The target is a carrier domain-containing protein from the bacterial family Hymenobacteraceae, and the sequence used here may be just one domain of it. Its binding site is mostly helical, with some loop, and mixes aromatic and aliphatic side chains with positively charged ones. The binder is an antibody Fv, numbered sequentially along each chain.

Target: MHSYTNRLRYDVACLISDLKHIETFQLLRKPQLEQHGLELLDVVDIILEVEKKYGVEITDDLPVFTIHDFAHIIEVQSLRQAS

Starting design: VH: QVQLPESGPRLVKPSETLSLTCSVSGESISNSDHLWTWIRQHPGKGLEWIGNINSSGNTNYSPSLKTRLTISIDTSKNQFYLRLNSATAADTAVYYCARGATFDQAEFEEYIAIDVWGQGTTVTVSS VL: DIVMTQSPLSLPVTPGEPASISCRSSQSLLDSYGYTLLDWYLQKPGQSPQLLIYLALMRASGVPDRFSGSGSGTYFTLKISRVEAEDVGVYYCMQGLQYPPTFGQGTKVEIK

The two are predicted to dock like this:
């Protein structure tokens, strides 16, 4: 079951791709956001869009260095919402 | 726009060396963590992976061809090369160069995709 | 080597109708990070192969949304929701998990 977590990673990659005009393929190969020339303000833009799309809260104490970090936050908060 | 034209002799005599060049345009071969790949297609058959090389010169070869096969790279010319020694009629095929992508810093070099293909060149091995 | 087996090998289609191609691998294509290293390629008549689907599920750039991939583990499916005349050609699955990467035998899709 690769299944829900990987779909979240793919969806986040697509979201960032649309927002920052980076090929989804490149984001999946290089999940560290800084490898794509994204700076702090770019990451803030991504945080806001993820919060909007998924209804999650990304507080400043949460790590957001990678696509996997975003997918993890979404997964954890989706479990809370389902309970 | 990345392009990968293949070039080289189209007729090779048996026992001679099959040699092909892939000229990469639209991207620097030295600035990439791509897998620069050779693939062939025998007449009326499917696709066969031959081998690859990365920008550092590290190679992987098909086990069935390994003893006859050399893949090399010249970053100053933005080219990579195929040499297949001791050619036989069984080496008659369309040869493609291609760009493979892998995960950055992955434990193993896996192919995520082969996202750019050359147009192919037919090589015939015949007397 | 991982053996990739496609079915069917020949698929006559009527434009406007759905089509489905399956691919089986001799072992799981799931890597240690949870990614499935399965691609689909289309080789149109007289052309080089082109990437359609990567990581089992992801459409390549410029690929119409009538193409979709599904499956995990050892069984994979490519679906075309409504076949168009331009979709004719030979479809190949490929595993990228282990060296040597290996292709299925191909499925020839043609208008009947």
């Amino acid at each position: 079951m690769h299944s829900y977590t990987n779909r979240l990673r793919y969806d986040v990659a697509c979201l960032i791709s649309d927002l920052k005009h980076i090929e989804t393929f490149q984001l999946l190969r290089k999940p560290q956001l800084e490898q794509h020339g994204l700076e702090l303000l770019d990451v803030v833009d991504i945080i806001l869009e993820v919060e909007k799309k998924y209804g999650v809260e990304i507080t400043d104490d949460l790590p957001v260095f990678t696509i996997h970090d975003f997918a993890h936050i979404i997964e954890v908060q989706s479990l809370r919402q389902a309970s | 726009q990345v392009q990968l034209p293949e070039s080289g002799p189209r007729l090779v005599k048996p026992s001679e060396t099959l040699s092909l060049t892939c000229s990469v345009s639209g991207e620097s071969i030295s600035n990439s963590d791509h897998l620069w790949t050779w693939i062939r297609q025998h007449p009326g058959k499917g696709l066969e992976w031959i081998g690859n090389i990365n920008s550092s010169g590290n190679t992987n070869y098909s086990p069935s061809l390994k003893t006859r096969l050399t893949i090399s790279i010249d970053t100053s010319k933005n080219q990579f090369y195929l040499r297949l020694n001791s050619a036989t009629a069984a080496d008659t095929a369309v040869y493609y160069c291609a760009r493979g992508a892998t995960f950055d810093q992955a434990e193993f070099e896996e192919y995520i995709a082969i996202d750019v293909w050359g147009q192919g060149t037919t090589v015939t091995v015949s007397s | 080597d991982i053996v990739m087996t496609q079915s069917p090998l020949s698929l006559p289609v009527t434009p406007g109708e759905p089509a489905s191609i399956s691919c089986r691998s001799s072992q799981s294509l799931l890597d240690s990070y949870g990614y499935t290293l399965l691609d689909w390629y289309l080789q149109k008549p007289g052309q080089s192969p082109q990437l359609l689907i990567y990581l089992a599920l992801m459409r390549a750039s410029g690929v119409p949304d009538r193409f979709s991939g599904s499956g995990s583990g050892t069984y994979f499916t490519l679906k075309i929701s409504r076949v168009e005349a331009e979709d004719v050609g030979v479809y190949y699955c490929m595993q990228g998990l282990q060296y040597p990467p290996t292709f299925g035998q191909g499925t020839k899709v043609e208008i009947k």

At the start, the heavy chain, chiefly through CDR-H3, meets target Phe25, Leu28, Arg29, Lys30 and Gln35. The light chain covers target His2, Asn6, Arg9, Tyr10 and His68, and also reaches Phe25 and Leu28. All structures and binding outcomes here are computed, not measured in the laboratory. Each trial mutates the best design so far, called the parent.

## Trial 1: light Leu57Glu

The light Leu57Glu variant is expected to bind more tightly than the parent. In CDR-L2, leucine rests against target Tyr10. Glutamate keeps that contact and adds a salt bridge to target Arg7, so the gain plausibly comes from pairing charges without giving up packing. Nearby, light Tyr54 gains a hydrogen bond to the target Phe25 backbone, and light Leu55 meets target Leu28. The mutation is carried forward.

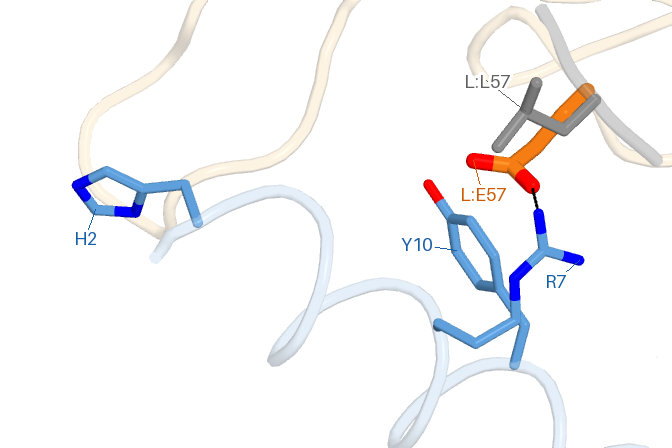
Light Leu57Glu with target His2, Arg7 and Tyr10, showing the old side chain in gray, the new in orange and target residues in blue. Here and below, any dashes link polar atoms that lie close in one sampled model; the text goes by what most predictions agree on, which may be fewer bonds.

## Trial 2: heavy His34Gln/light Gly34Gln

Heavy His34Gln/light Gly34Gln is predicted to weaken binding greatly. In the parent, the CDR-H1 histidine only grazes target Arg29, while the CDR-L1 glycine hydrogen-bonds through its backbone to target Asn6. The variant cannot be placed reliably on the target. Glutamine may crowd the glycine's position, but the two mutations cannot be judged separately, and both are dropped.

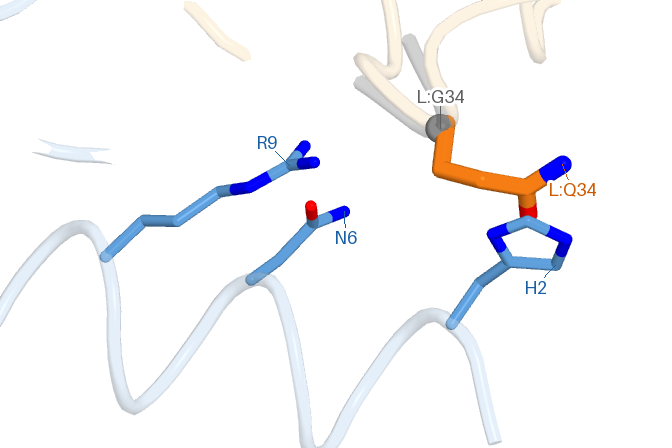
Light Gly34Gln with target His2, Asn6 and Arg9, the variant laid onto the parent's pose.

## Trial 3: heavy Glu110Gln

In predicted binding, heavy Glu110Gln is a large step backward from the parent. This CDR-H3 glutamate has no consistent contact with the target, yet its neutral counterpart leaves the binding mode uncertain. Contacts do not explain the loss. The charge might support the loop's shape or favor approach to a basic surface. Glutamate stays.

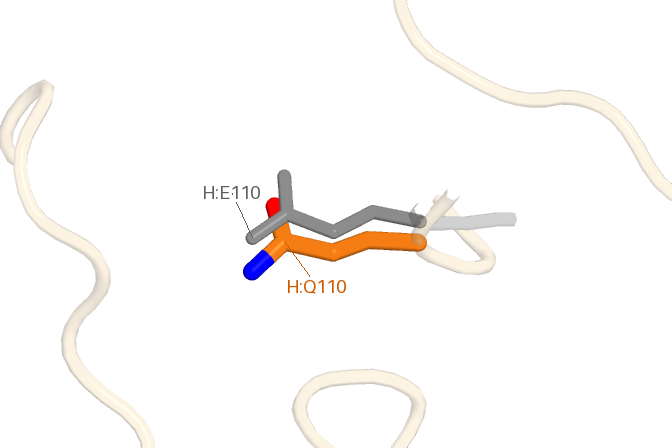
Heavy Glu110Gln, with no target residue near enough to draw.

## Trial 4: heavy Thr102Ile/Asp104Glu

The heavy Thr102Ile/Asp104Glu variant should, by prediction, bind more tightly than the parent. Both CDR-H3 positions keep their backbone hydrogen bonds to target Arg29. Aspartate lies against target Lys30 and hydrogen-bonds to target Gln35, whereas the longer glutamate gives up Gln35 and forms a salt bridge with Lys30.

Heavy Gln105 also gains a hydrogen bond to the target Leu28 backbone, and heavy Asp33 settles against Arg29, while heavy Ala101 and Ala113 lose their packing on target Arg29 and Phe25, respectively. The extra reach may help, but neither mutation can be credited alone. Both are carried forward.

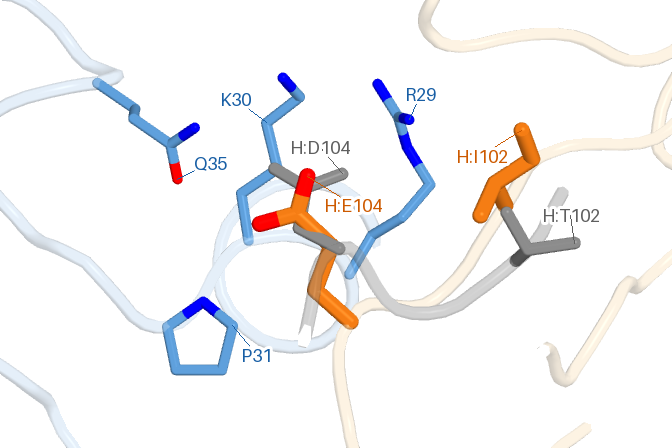
Heavy Thr102Ile/Asp104Glu with target Arg29, Lys30, Pro31 and Gln35.

## Trial 5: heavy Glu104Leu/light Tyr35Met

Computation indicates that heavy Glu104Leu/light Tyr35Met weakens binding sharply. Leucine cannot form the glutamate's salt bridge to target Lys30. In CDR-L1, methionine lacks both the ring that lies against target Arg9 and Tyr10 and the hydroxyl suited to bonding with target His68. No dependable pose emerges, and either change could be responsible. The parent stands.

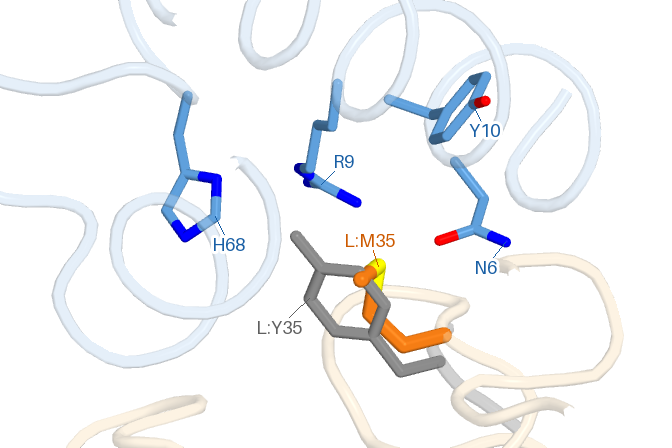
Light Tyr35Met with target Asn6, Arg9, Tyr10 and His68.

## Trial 6: heavy Phe103Pro/light Tyr54Arg

For modelled binding, heavy Phe103Pro/light Tyr54Arg is a major setback. Heavy Phe103 nestles against target Phe25, Leu28 and Arg29. Light Tyr54, a framework residue, covers Phe25 and Leu28 and hydrogen-bonds to the Phe25 backbone. The variant has no convincing placement, perhaps because it strips aromatic cover from this hydrophobic patch. Proline also constrains the loop, and arginine brings positive charge to an already basic site. Neither is kept.

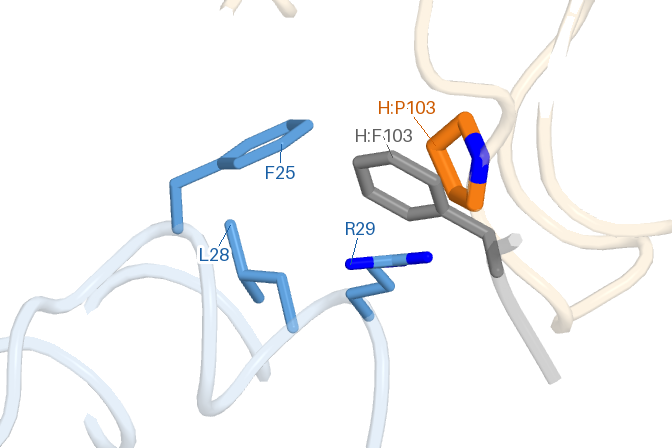
Heavy Phe103Pro with target Phe25, Leu28 and Arg29.

## Trial 7: heavy Gln105Asn

The heavy Gln105Asn variant is expected to bind about as well as the parent. The shorter amide loses glutamine's hydrogen bond to the target Leu28 backbone. Heavy Glu104 switches from target Lys30 to Gln35, heavy Ala113 regains target Phe25, and heavy Asp33 loses its packing against target Arg29. These exchanges may offset one another, and the Leu28 bond appears dispensable. With no clear gain, glutamine stays.

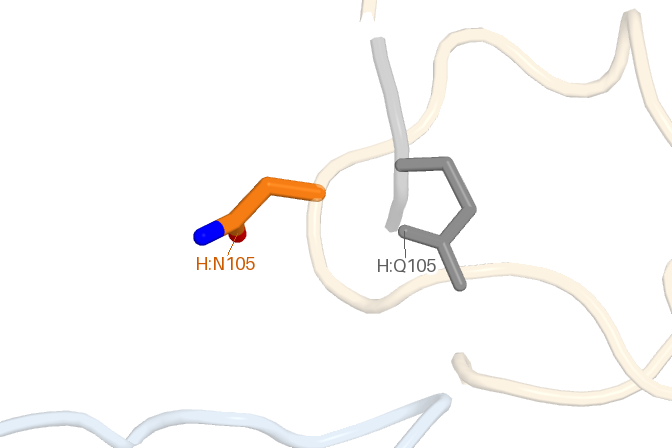
Heavy Gln105Asn, the parent laid onto the new pose, with no target residue near enough to draw.

## Trial 8: light Gly34Val

Light Gly34Val is predicted to weaken binding substantially. Valine preserves the backbone hydrogen bond to target Asn6 and adds contact with target Arg9, while heavy Glu104 picks up target Gln35. However, neighboring light Tyr35 loses its hydrogen bond to target His68. A branched side chain may distort a loop that relies on glycine's small size and flexibility. Glycine is retained.

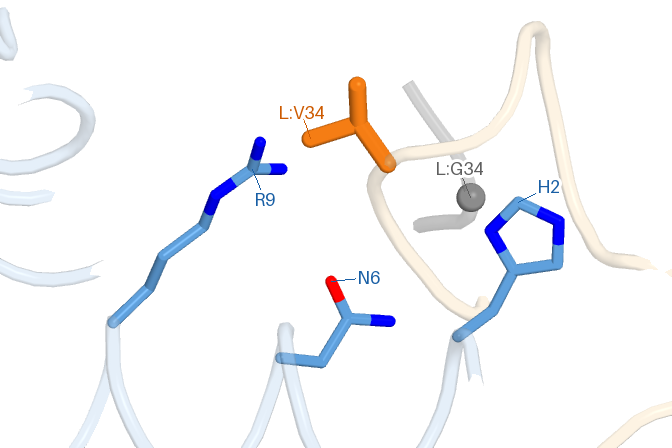
Light Gly34Val with target His2, Asn6 and Arg9.

## Trial 9: heavy Ile102Asn/light Gly34Ser

In terms of predicted binding, heavy Ile102Asn/light Gly34Ser falls far behind the parent. The original residues both bond through their backbones, to target Arg29 and Asn6 respectively, and the variant gives no trustworthy pose. The result fits a preference for glycine at light position 34, where glutamine, valine and serine all accompany large losses, though the asparagine may contribute here. Both mutations are discarded.

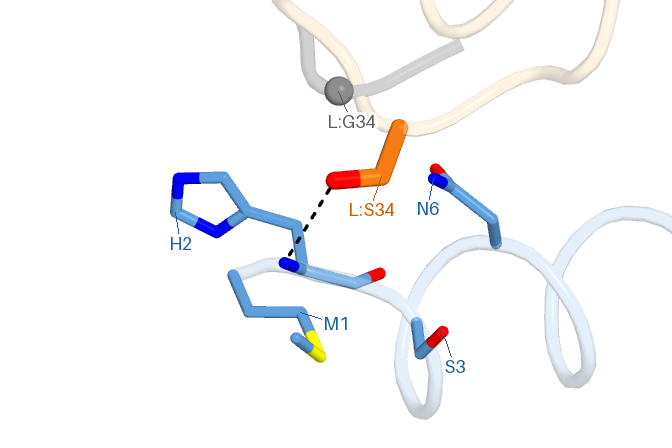
Light Gly34Ser with target Met1, His2, Ser3 and Asn6.

## Trial 10: heavy Ala113Ser/light Ala60Phe

The heavy Ala113Ser/light Ala60Phe variant is modelled as binding more tightly than the parent. Neither alanine consistently touches the target, but the CDR-H3 serine and the CDR-L2 phenylalanine both reach target Phe25. Enclosing this ring more fully is a plausible source of the gain, though the contribution of each mutation is unknown.

Heavy His34 now hydrogen-bonds to target Arg29, and heavy Ala101 packs against that arginine while heavy Asp33 ceases to. Heavy Glu104 trades its salt bridge with target Lys30 for a hydrogen bond to Gln35. Both mutations are carried forward.

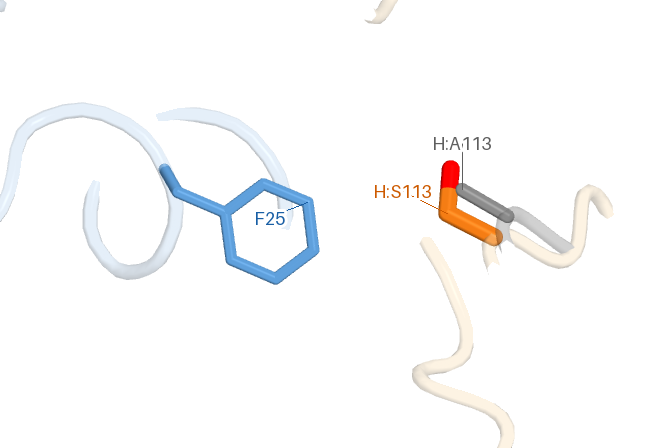
Heavy Ala113Ser with target Phe25.

## Trial 11: heavy Phe103Asp

Heavy Phe103Asp is computed to weaken binding severely. The ring that rests on target Phe25, Leu28 and Arg29 gives way to a small carboxylate, and the pose becomes uncertain. Although Arg29 offers an opposite charge, this position seems to need nonpolar surface, and burying an acid against Phe25 and Leu28 would be costly. The parent is unchanged.

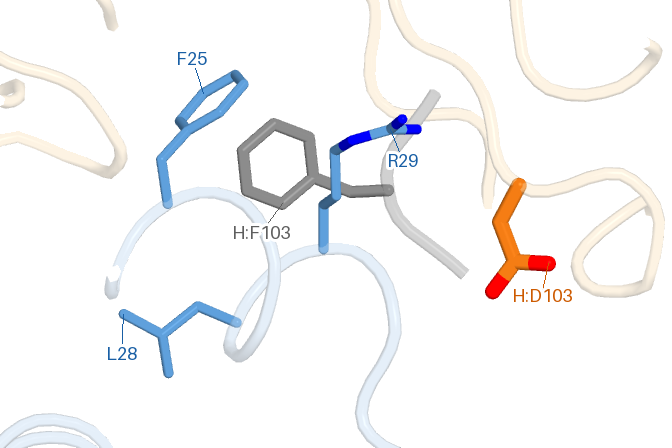
Heavy Phe103Asp with target Phe25, Leu28 and Arg29, the variant laid onto the parent's pose.

## Trial 12: heavy Phe103Ala

For predicted binding, heavy Phe103Ala is a large step down from the parent. Alanine loses target Phe25 and Leu28 and only brushes Arg29. Because it adds neither charge nor proline's constraint, it suggests that losing the large hydrophobic ring is damaging in itself, which fits all the substitutions tried here. Phenylalanine stays.

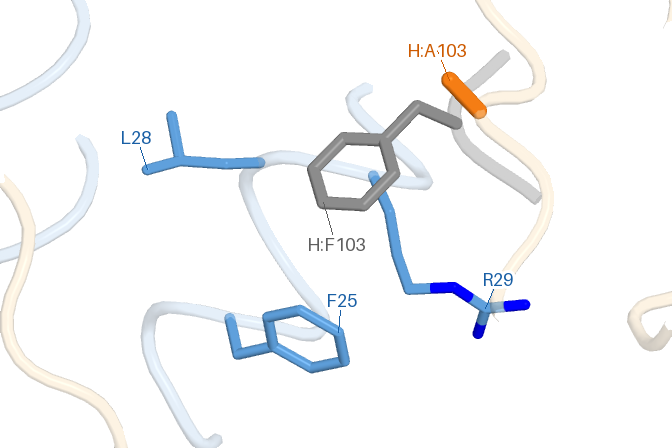
Heavy Phe103Ala with target Phe25, Leu28 and Arg29.

## Trial 13: heavy Asp33Leu

The heavy Asp33Leu variant is expected to bind far less tightly than the parent. This CDR-H1 aspartate forms salt bridges with target Arg29 and Lys30. Leucine still lies against Lys30 and makes a backbone hydrogen bond to Arg29, but cannot balance their charges. Heavy Glu104 also loses its bond to target Gln35. Charge pairing appears to matter more than shape here, and aspartate is retained.

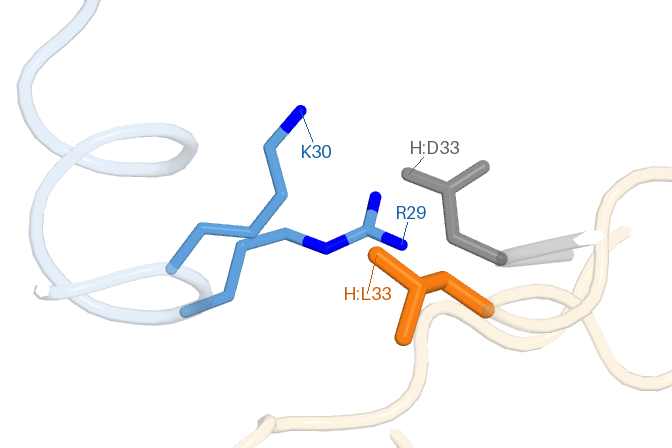
Heavy Asp33Leu with target Arg29 and Lys30.

## Trial 14: light Tyr35Lys

Light Tyr35Lys is predicted to weaken binding. Tyrosine spreads across target Arg9, Tyr10 and His68 and hydrogen-bonds to His68, whereas lysine merely skims target Asn6 and Tyr10. Light Tyr33 lets go of Arg9 and His68, bonding to Asn6 instead, and heavy Gln105 loses its bond to target Leu28. Like methionine earlier, a flexible chain seems a poor substitute for the ring. The mutation is dropped.

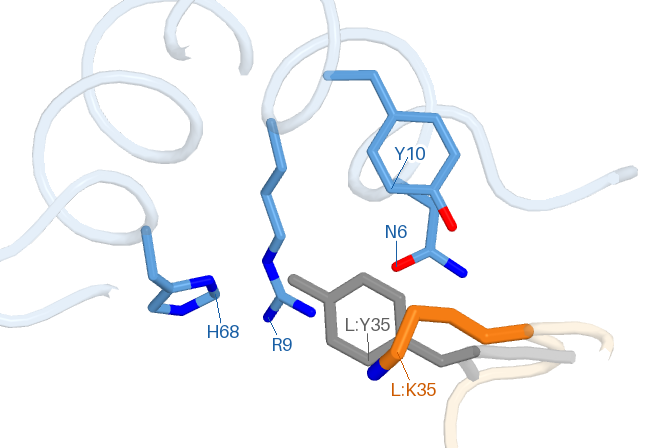
Light Tyr35Lys with target Asn6, Arg9, Tyr10 and His68.

## Trial 15: heavy Ala101Tyr

In modelled binding, heavy Ala101Tyr is a large step backward. Tyrosine keeps this CDR-H3 alanine's contacts with target Phe25 and Arg29, and adds packing and a hydrogen bond with target Gln26. Yet heavy His34 loses its hydrogen bond to Arg29. The bulky ring may disturb the fit around the arginine, so added contacts need not mean a better interface. Alanine stays.

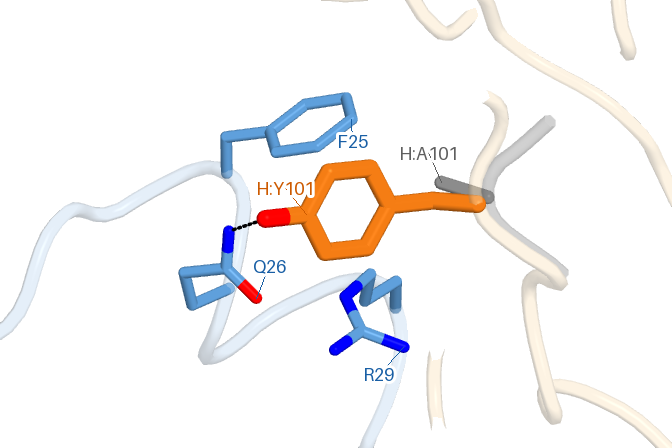
Heavy Ala101Tyr with target Phe25, Gln26 and Arg29.

## Trial 16: heavy Ile102Leu/light Glu57Thr

The heavy Ile102Leu/light Glu57Thr variant is predicted to bind less tightly than the parent. Leucine preserves the backbone hydrogen bond to target Arg29. Threonine, shorter than glutamate, hardly reaches target Tyr10, and light Tyr35 loses its bond to target His68. Glu57 no longer bridges to target Arg7 in this parent, so poorer packing is the more evident explanation, although the leucine's effect is not isolated. Neither mutation is kept.

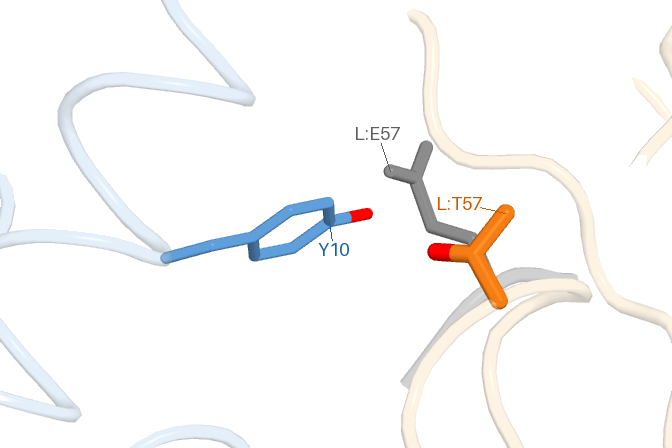
Light Glu57Thr with target Tyr10.

## What the target asks of a binder

The best design comes from trial 10 and carries heavy Thr102Ile/Asp104Glu/Ala113Ser and light Leu57Glu/Ala60Phe. It is predicted to bind far better than the starting design, with moderate confidence in the modelled interface.

Final design: VH: QVQLPESGPRLVKPSETLSLTCSVSGESISNSDHLWTWIRQHPGKGLEWIGNINSSGNTNYSPSLKTRLTISIDTSKNQFYLRLNSATAADTAVYYCARGAIFEQAEFEEYISIDVWGQGTTVTVSS VL: DIVMTQSPLSLPVTPGEPASISCRSSQSLLDSYGYTLLDWYLQKPGQSPQLLIYLAEMRFSGVPDRFSGSGSGTYFTLKISRVEAEDVGVYYCMQGLQYPPTFGQGTKVEIK

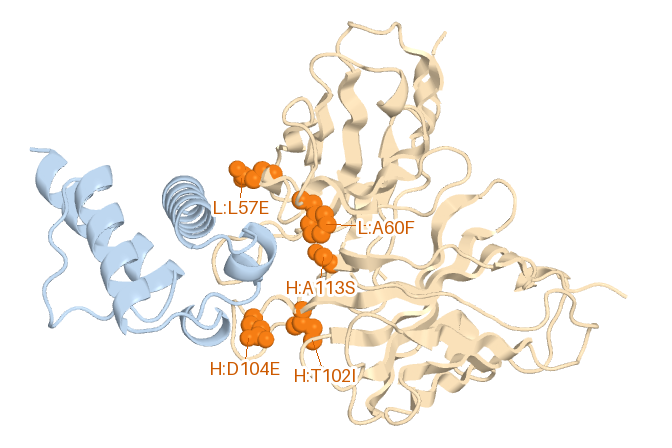
The final complex, with the target in pale blue, the binder in pale orange and side chains that differ from the start as orange spheres.

The predictions favor aromatic cover for target Phe25 and Leu28. Heavy Phe103 has the clearest support, with light Tyr54 and Phe60 helping to surround Phe25. At target Arg29 and Lys30, they favor an acid at heavy position 33, alongside backbone hydrogen bonds from heavy positions 102 and 104 and a small residue at heavy 101.

Across target Asn6, Arg9, Tyr10 and His68, the preferred arrangement is glycine at light 34, tyrosine at light 35 and glutamate at light 57, long enough to rest against Tyr10.

The changes to avoid are removing the rings at heavy 103 or light 35, adding bulk at light 34 or heavy 101, and neutralizing heavy Asp33 or Glu110, even though Glu110 makes no steady contact with the target.